Engineer: An arginine on a helix of the target, a phage head-tail connector protein from Bacillaceae, sits between two acidic side chains of an antibody Fv. I want to understand the interface around it.

The target sequence is: MPITTVVNVKAVIGSKYKDDRIIALIPMVENDIRSYCNDSFAEGIPEEYELNAIKMIQFHLENKAGLTNEGLSRHSVGYSTEYPKSITRGLKRKLVW

The starting heavy and light variable domains are: VH: QVQLVQSGAEVKKPGSSVKVSCKASGGNFEDYIISWVRQAPGQGLEWMGWILPGEGATNYAQKFQGRVIITADESSNTAYMELNSLKSEDTAVYYCAKHPDDDDDDDDGDFSGALDIWGQGTMVTVSS VL: DIVLTQTPLSLPVSLGDQASISCRSSQSVLDDYGYTYLHWYLQKPGQSPKLLIYKISNRASGVPDRFSGSGSGTDFTLKISRVEAEDLGVYFCSQVDYQLIYTFGAGTKLELK

This is the structural model for those sequences.
């Protein structure tokens, strides 16, 4: 089950973006949440993270295809897009010992 | 009008790789999804994967996961499909195809996922 | 995974006949999100496939009105009211899901008797 739907995304950010682009971004932002939280979420990403996912999608759509300074800030093997803290707020990182 | 023009036919040996190009003219290349579909001689169509060029998002059919890499170069409006570890059963015509530019209705926001424009195909022959 | 079963695999016709091609999905193609549909393509000999019908019943640009699509749930049909020589070729149905994962049927060859 995906973390969000095109209907829910458009309810938050409006309808100016093509549905296909929104849909194609869903699996990418799901992986970004998994990486940020250091958790595979084998049973599904918590529904409480839906707004984080929608904001990540909006970030990509508004910031021209990862050519933003946030996209350019990726550093090393295993990296993901660095999102503003306003977008990642509430995502809980799983501790690694 | 969008047109998709593919690279020429290739003959490859088993174990090698092939990289087929698909150059788009017209439309906003960064905004539409390019799919790759292949057809073995006398056989049906088999979807391999797609790319959203602007964001670089990709998805691959399970059968090809780990062997196929789809990329795009926005500066040249060109998508690429690379298939590694070729076998004789990979002999096929490889097509690129795009989603419709105007699959959004003005009042429903639907997507279709249809493949409305297809490249001419690239024959890849894998033989020893 | 979704499997699309087309019947018949070969459909011999005379020009002017009505033709009917079936596509059956192993799972309902009704999208829980309202966005997954079945499409039809025609591949004429020596050509790339071309979109014929999208979203079950909508004709693509330039497709004559003798082509119609219908169906729901798991059972879908493409009909040609009067077959013309230009209609000969292989017809494929395709399903795309809400993650844009594609499945194609094996094809139905429309050919002269």

Analyst: All the structures and outcomes here are computed predictions, untested by experiment. Numbering runs sequentially along each chain, and residues without a heavy or light label belong to the target.

That arginine is Arg21, which forms salt bridges with heavy Asp31 and Glu55. Heavy CDR-H2 covers the neighbouring Ala24, Leu25 and Met28, while the light chain touches Ile23 and the stretch from Pro2 to Val7.

Engineer: The first variant combines heavy F111Y and light Y98E. Heavy Phe111 packs on Ile23 and makes a backbone hydrogen bond to Asp19, and light Tyr98 rests on Pro2. What happens?

Analyst: The pair is predicted to improve binding and becomes the best design so far. The pose shifts, leaving heavy Tyr111 without a steady contact and light Glu98 just grazing Ile23. Those contacts don't explain the gain, and neither mutation can be credited alone.

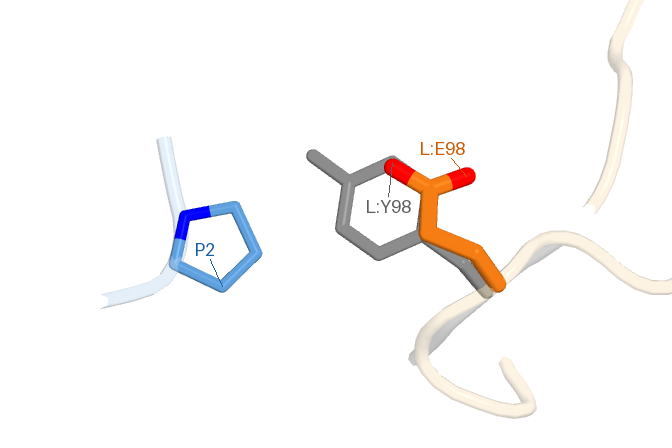
Light Y98E is shown near target Pro2, with the old side chain gray, the new one orange and target residues blue. The close-ups each come from a single predicted structure, whose polar contacts are dashed; the text follows the consensus of the predictions, so the two can differ.

Engineer: What about heavy L52I, G54S and D103S together? Heavy Leu52 lies against Arg21, Ala24 and Leu25, heavy Gly54 has no regular partner, and heavy Asp103 brushes Lys18.

Analyst: This is a far poorer predicted binder, with no reliable pose, and it is dropped. Isoleucine branches closer to the backbone and may fit the helix badly, or the loop may need glycine's flexibility. The three effects can't be separated.

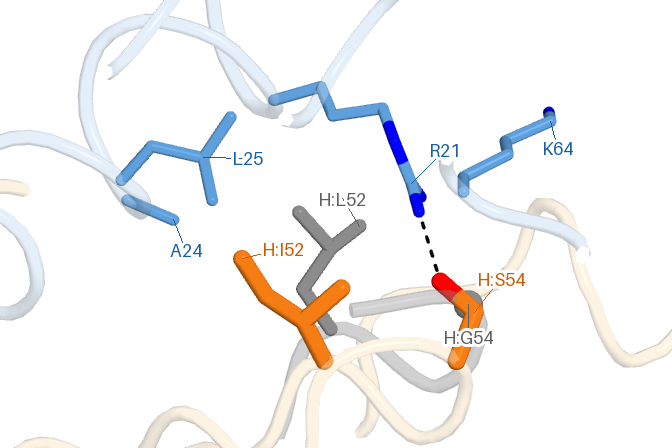
Heavy L52I and G54S appear with target Arg21, Ala24, Leu25 and Lys64.

Engineer: Heavy E55Y replaces a glutamate that pairs with Arg21 and touches Leu25 and His60. How does it fare?

Analyst: It is predicted to be advantageous and is carried forward. Heavy Tyr55 packs against Leu25, His60, Leu61 and Lys64. Heavy Tyr111 picks up Ile23, though heavy Leu52 loses Leu25 and heavy Ile33 and Ser112 lose Asp20. An aromatic ring spread over this largely nonpolar patch is probably worth more than a second salt bridge to Arg21.

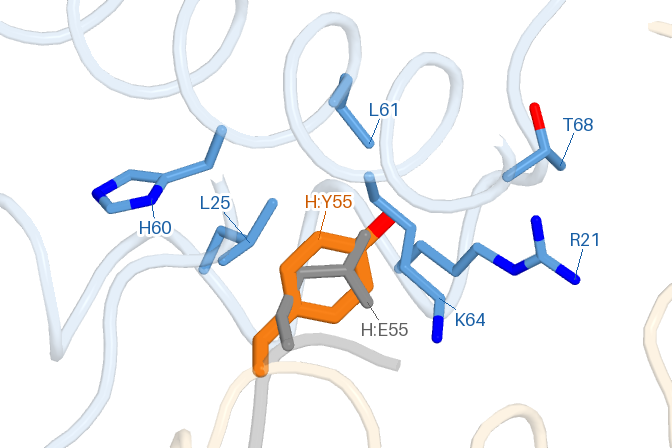
Heavy E55Y is drawn among target Arg21, Leu25, His60, Leu61 and Lys64.

Engineer: Heavy Asp31 also pairs with Arg21. What does heavy D31E do?

Analyst: Predicted binding is essentially unchanged, so aspartate stays. The glutamate keeps the salt bridge and adds packing on Arg21, while heavy Tyr111 loses Ile23. Either acid seems able to reach the long, flexible arginine.

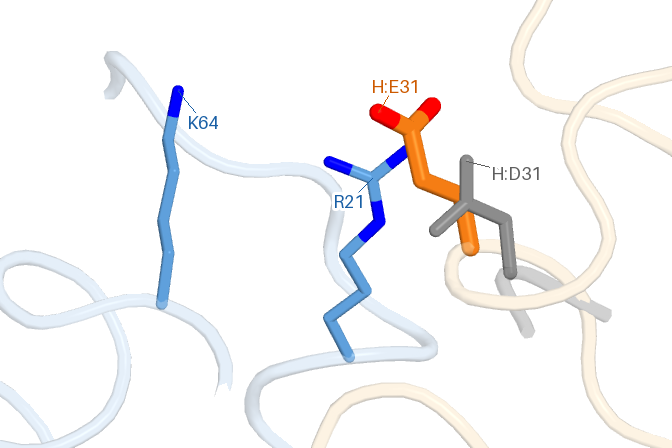
Heavy D31E is shown beside target Arg21 and Lys64.

Engineer: Heavy Asp102, in CDR-H3, leans on Lys18 and lies near the like charge of Asp20. And with heavy D102W?

Analyst: The mutation is predicted to be tolerated, with no real gain, and is not kept. The tryptophan makes a backbone hydrogen bond to Lys18, and heavy Gly54 gains one to Lys64. Backbone bonds need no large ring, so the extra bulk may have little to do.

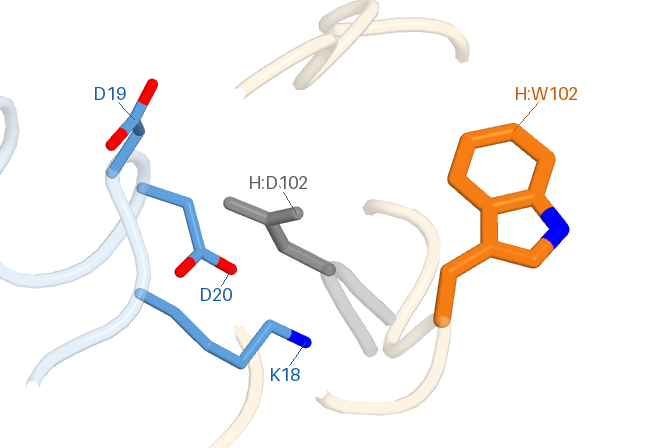
Heavy D102W appears with target Lys18, Asp19 and Asp20.

Engineer: Take heavy Y55H with heavy Y111F. Heavy Tyr55 covers Leu25, His60, Leu61 and Lys64, and heavy Tyr111 sits on Asp20 and Ile23.

Analyst: Together they are predicted to impair binding, so both tyrosines remain. The histidine misses Leu61 but holds the other three, while the phenylalanine touches Asp19, Asp20 and Ile23. A few contacts also appear elsewhere. The smaller, more polar histidine may cover its patch less well, although the missing hydroxyl at heavy 111 could matter too.

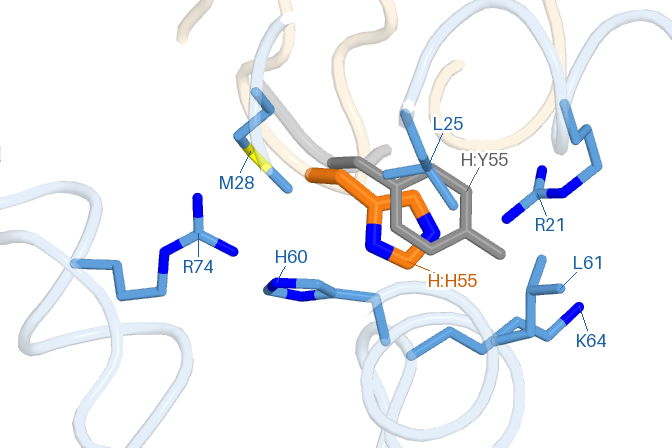
Heavy Y55H is drawn with target residues including Leu25, His60, Leu61 and Lys64.

Engineer: Back at heavy Asp102, against Lys18 and close to Asp20, what comes of heavy D102E?

Analyst: The prediction hardly moves, and the best design so far stands. The glutamate only skims Lys18. It retains the negative charge, and its added length apparently finds no useful partner.

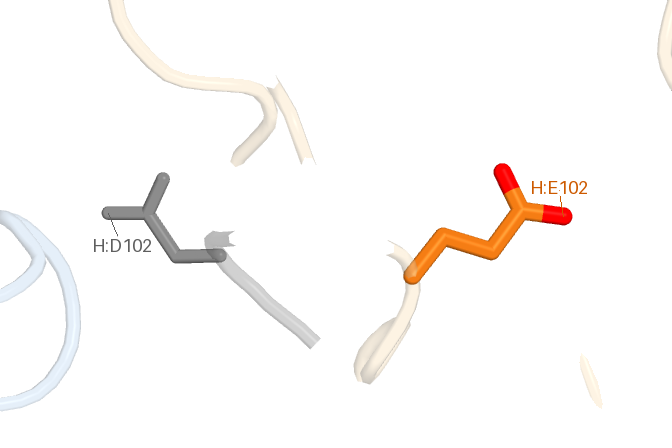
Heavy D102E is shown with the old binder laid onto the new pose and no target residue close enough to draw.

Engineer: Heavy Pro100 makes only glancing contact with Asp20. How does heavy P100K turn out?

Analyst: It gives a better predicted binder and is adopted. The lysine has no lasting target contact. Heavy Ile33 regains Asp20, while light Asp32 lets go of Thr5, Val6 and Val7. The cause may be indirect, since replacing proline frees the backbone and lysine offsets some charge in a very acidic loop.

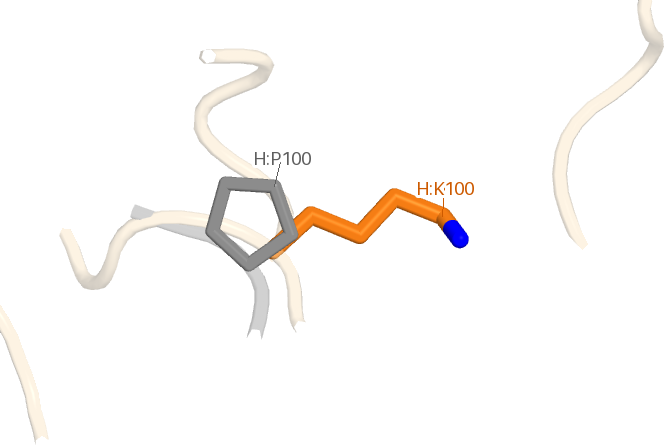
Heavy P100K is shown with no target residue near enough to draw.

Engineer: Heavy Ile33, in CDR-H1, now packs on Asp20. What is the effect of heavy I33Y?

Analyst: It is predicted to be severely damaging and is discarded. No confident complex emerges, so there are no new contacts to read. A plausible inference is that the space against the helix suits isoleucine's shape and cannot take a long aromatic side chain.

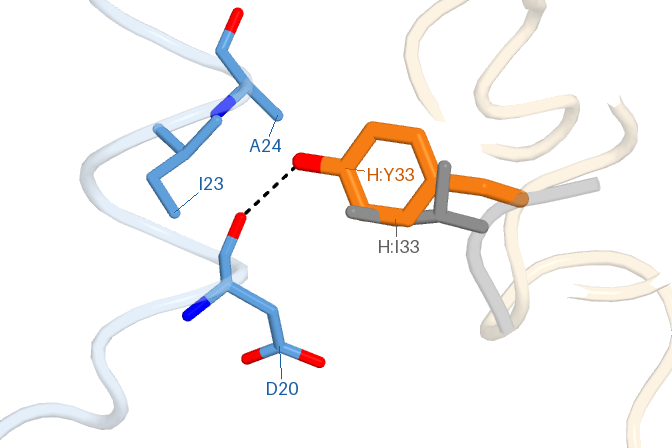
Heavy I33Y appears beside target Asp20, Ile23 and Ala24.

Engineer: Consider light N58E, L100M and I101L. Light Leu100 touches Ile23, and light Asn58 and Ile101 have no stable target contact.

Analyst: Binding is predicted to improve, and all three enter the best design so far. Light Met100 reaches Ala24 as well as Ile23, while the other two still make no steady contact. Flexible, nonpolar methionine may follow this surface more closely, but its contribution isn't isolated.

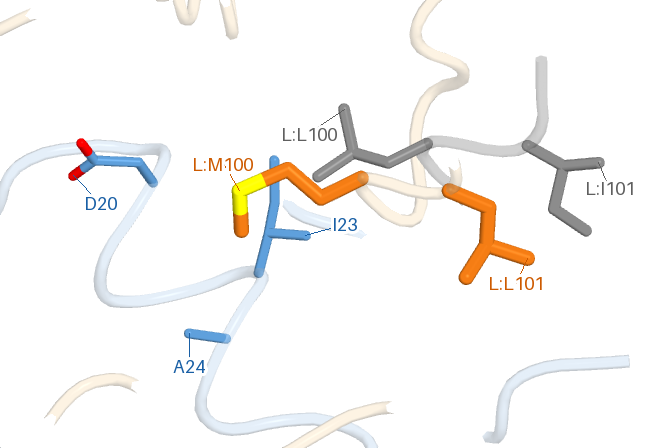
Light L100M and I101L are drawn with target Asp20, Ile23 and Ala24.

Engineer: What about heavy A57W with heavy D107T? Heavy Ala57 rests on Met28, and heavy Asp107 has no consistent target partner.

Analyst: The variant is a much poorer predicted binder and is set aside. Its pose is unreliable. Tryptophan probably crowds a spot where a methyl group already reaches Met28, though an effect of the threonine on CDR-H3 can't be excluded.

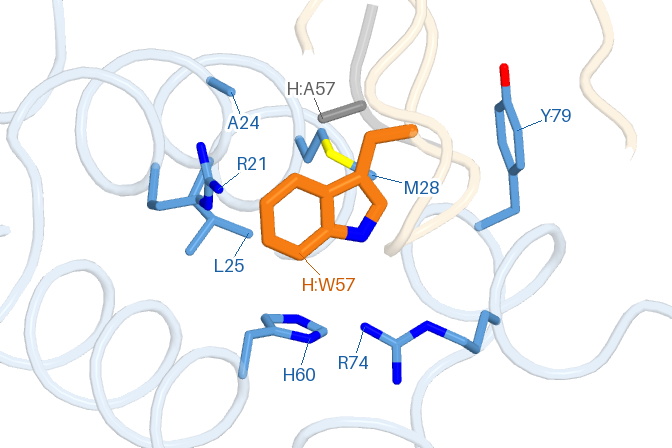
Heavy A57W is shown among target residues including Ala24, Leu25, Met28 and His60.

Engineer: Light Met100 lies across Ile23 and Ala24. What does light M100K bring?

Analyst: It is predicted to impair binding sharply, with no dependable pose, so methionine stays. Lysine is similarly long and flexible, but it would put a charge against two nonpolar side chains. Leucine and methionine both support a complex, which suggests that hydrophobic character is what counts here.

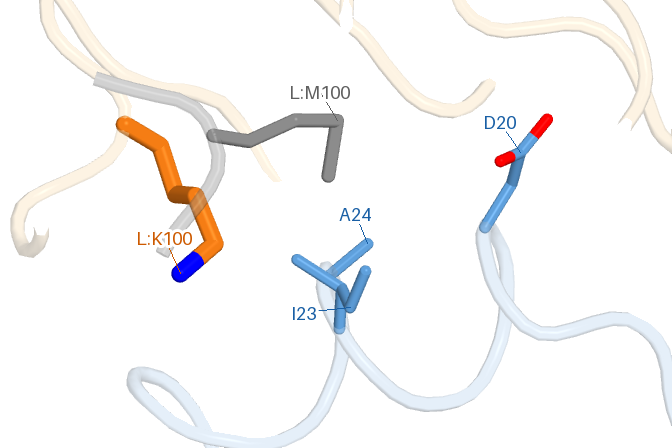
Light M100K appears with target Asp20, Ile23 and Ala24.

Engineer: Another variant pairs heavy G109D with light Y35N. Heavy Gly109 grazes Lys10 and Asp19, and light Tyr35 packs on Val6.

Analyst: These are predicted to be tolerated without benefit, and neither is retained. The new residues have no steady contacts, and heavy Tyr55 loses a contact with Met28. The packing on Val6 seems dispensable in this design, unless the two mutations offset each other.

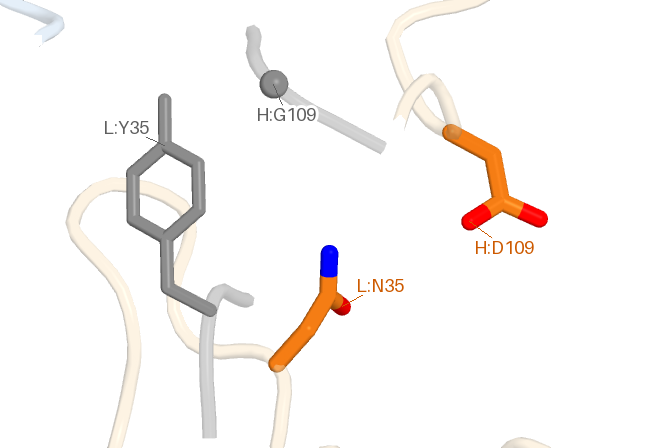
Light Y35N and heavy G109D are shown with the old binder laid onto the new pose and no target residue within drawing range.

Engineer: How do heavy I33G, heavy N59D and light Y33D do together? The old residues pack on Asp20, Pro27 and Val7, respectively.

Analyst: Predicted binding is far poorer, no trustworthy pose forms, and the variant is dropped. Glycine removes the side chain that meets Asp20, and the aspartates put charges near nonpolar residues. Any of these could contribute, although tyrosine's result also suggests that heavy 33 is sensitive to size.

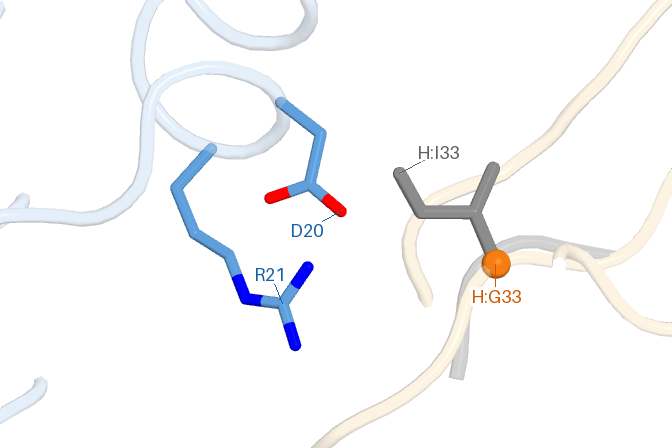
Heavy I33G is shown near target Asp20 and Arg21, with the variant laid onto the earlier design's pose.

Engineer: Now take heavy D102P, light Y33D and light Y37F. Light Tyr33 touches Val7, while heavy Asp102 and light Tyr37 currently have no steady target contact.

Analyst: This combination is a better predicted binder and becomes the best design so far. Heavy Pro102 packs on Lys18 and Asp20, neither new light residue holds a contact, and light Tyr35 gains a hydrogen bond to Lys10. Proline may stiffen the loop in a useful shape, which tryptophan and glutamate would not do, but the credit can't be divided. Since light Y33D is accepted here, the previous loss more likely involves the heavy mutations.

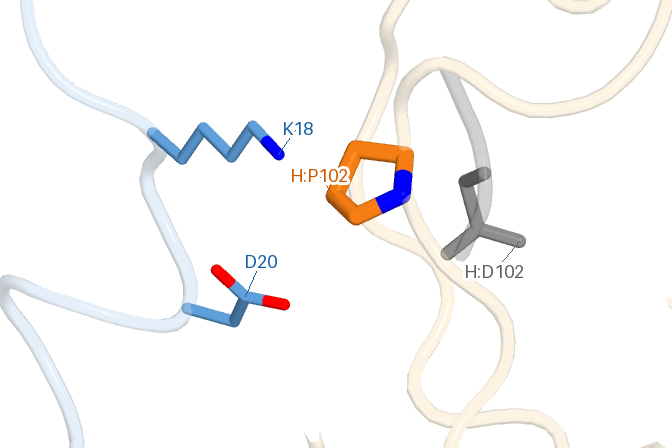
Heavy D102P is drawn against target Lys18 and Asp20.

Engineer: Heavy Leu52 sits on Arg21 and Ala24. What happens with heavy L52G?

Analyst: The mutation is predicted to be very damaging, with no credible pose, and leucine is kept. Glycine would leave a gap over the helix and loosen the loop. The variant containing isoleucine also fared badly, which is consistent with a need for leucine's particular shape.

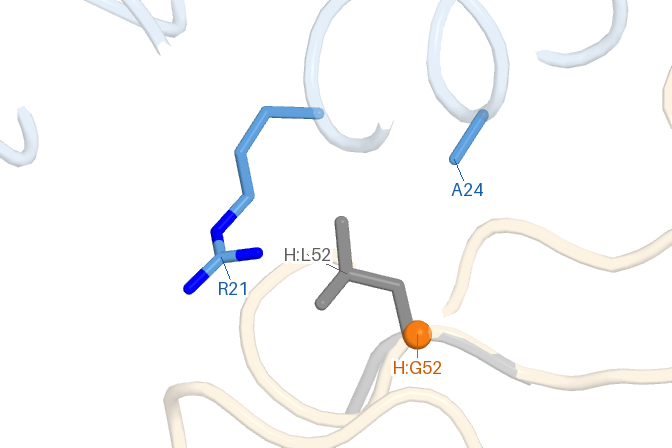
Heavy L52G appears by target Arg21 and Ala24, with the variant laid onto the earlier design's pose.

Engineer: Which design is best overall?

Analyst: It carries heavy E55Y, P100K, D102P and F111Y, with light Y33D, Y37F, N58E, Y98E, L100M and I101L. It is a far better predicted binder than the start, and its interface is modelled with confidence.

Its sequences are: VH: QVQLVQSGAEVKKPGSSVKVSCKASGGNFEDYIISWVRQAPGQGLEWMGWILPGYGATNYAQKFQGRVIITADESSNTAYMELNSLKSEDTAVYYCAKHKDPDDDDDDGDYSGALDIWGQGTMVTVSS VL: DIVLTQTPLSLPVSLGDQASISCRSSQSVLDDDGYTFLHWYLQKPGQSPKLLIYKISERASGVPDRFSGSGSGTDFTLKISRVEAEDLGVYFCSQVDEQMLYTFGAGTKLELK

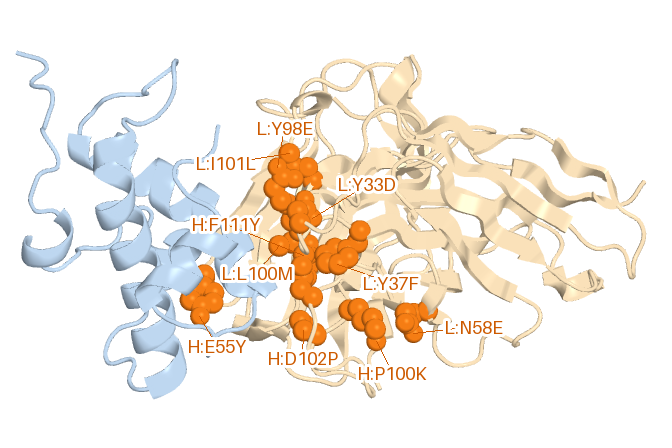
The whole final complex shows the target in pale blue and the binder in pale orange, with side chains that differ from the start as orange spheres.

Engineer: So what does this target want from a binder?

Analyst: The predictions favor close, mostly nonpolar packing along the helix from Asp20 to Met28. That means isoleucine at heavy 33 against Asp20, leucine at heavy 52 over Arg21 and Ala24, and a hydrophobic residue such as methionine at light 100 on Ile23 and Ala24. Heavy Trp50, never varied, also covers Ala24. Tyrosine is favored at heavy 55, spanning Leu25, His60 and Lys64, and a small residue probably suits heavy 57 beside Met28.

Polar contacts surround this core. Either acid at heavy 31 serves Arg21. In the final model, heavy Asp101 and Asp103 pair with Lys18 on either side of heavy Pro102, heavy Tyr111 lies on Asp19, Asp20 and Ile23, and light Tyr35 hydrogen bonds to Lys10 and Asp19.

The predictions argue most clearly against tyrosine at heavy 33, glycine at heavy 52 and lysine at light 100. Glycine at heavy 33 and tryptophan at heavy 57 are also suspect, though each appears only alongside other mutations.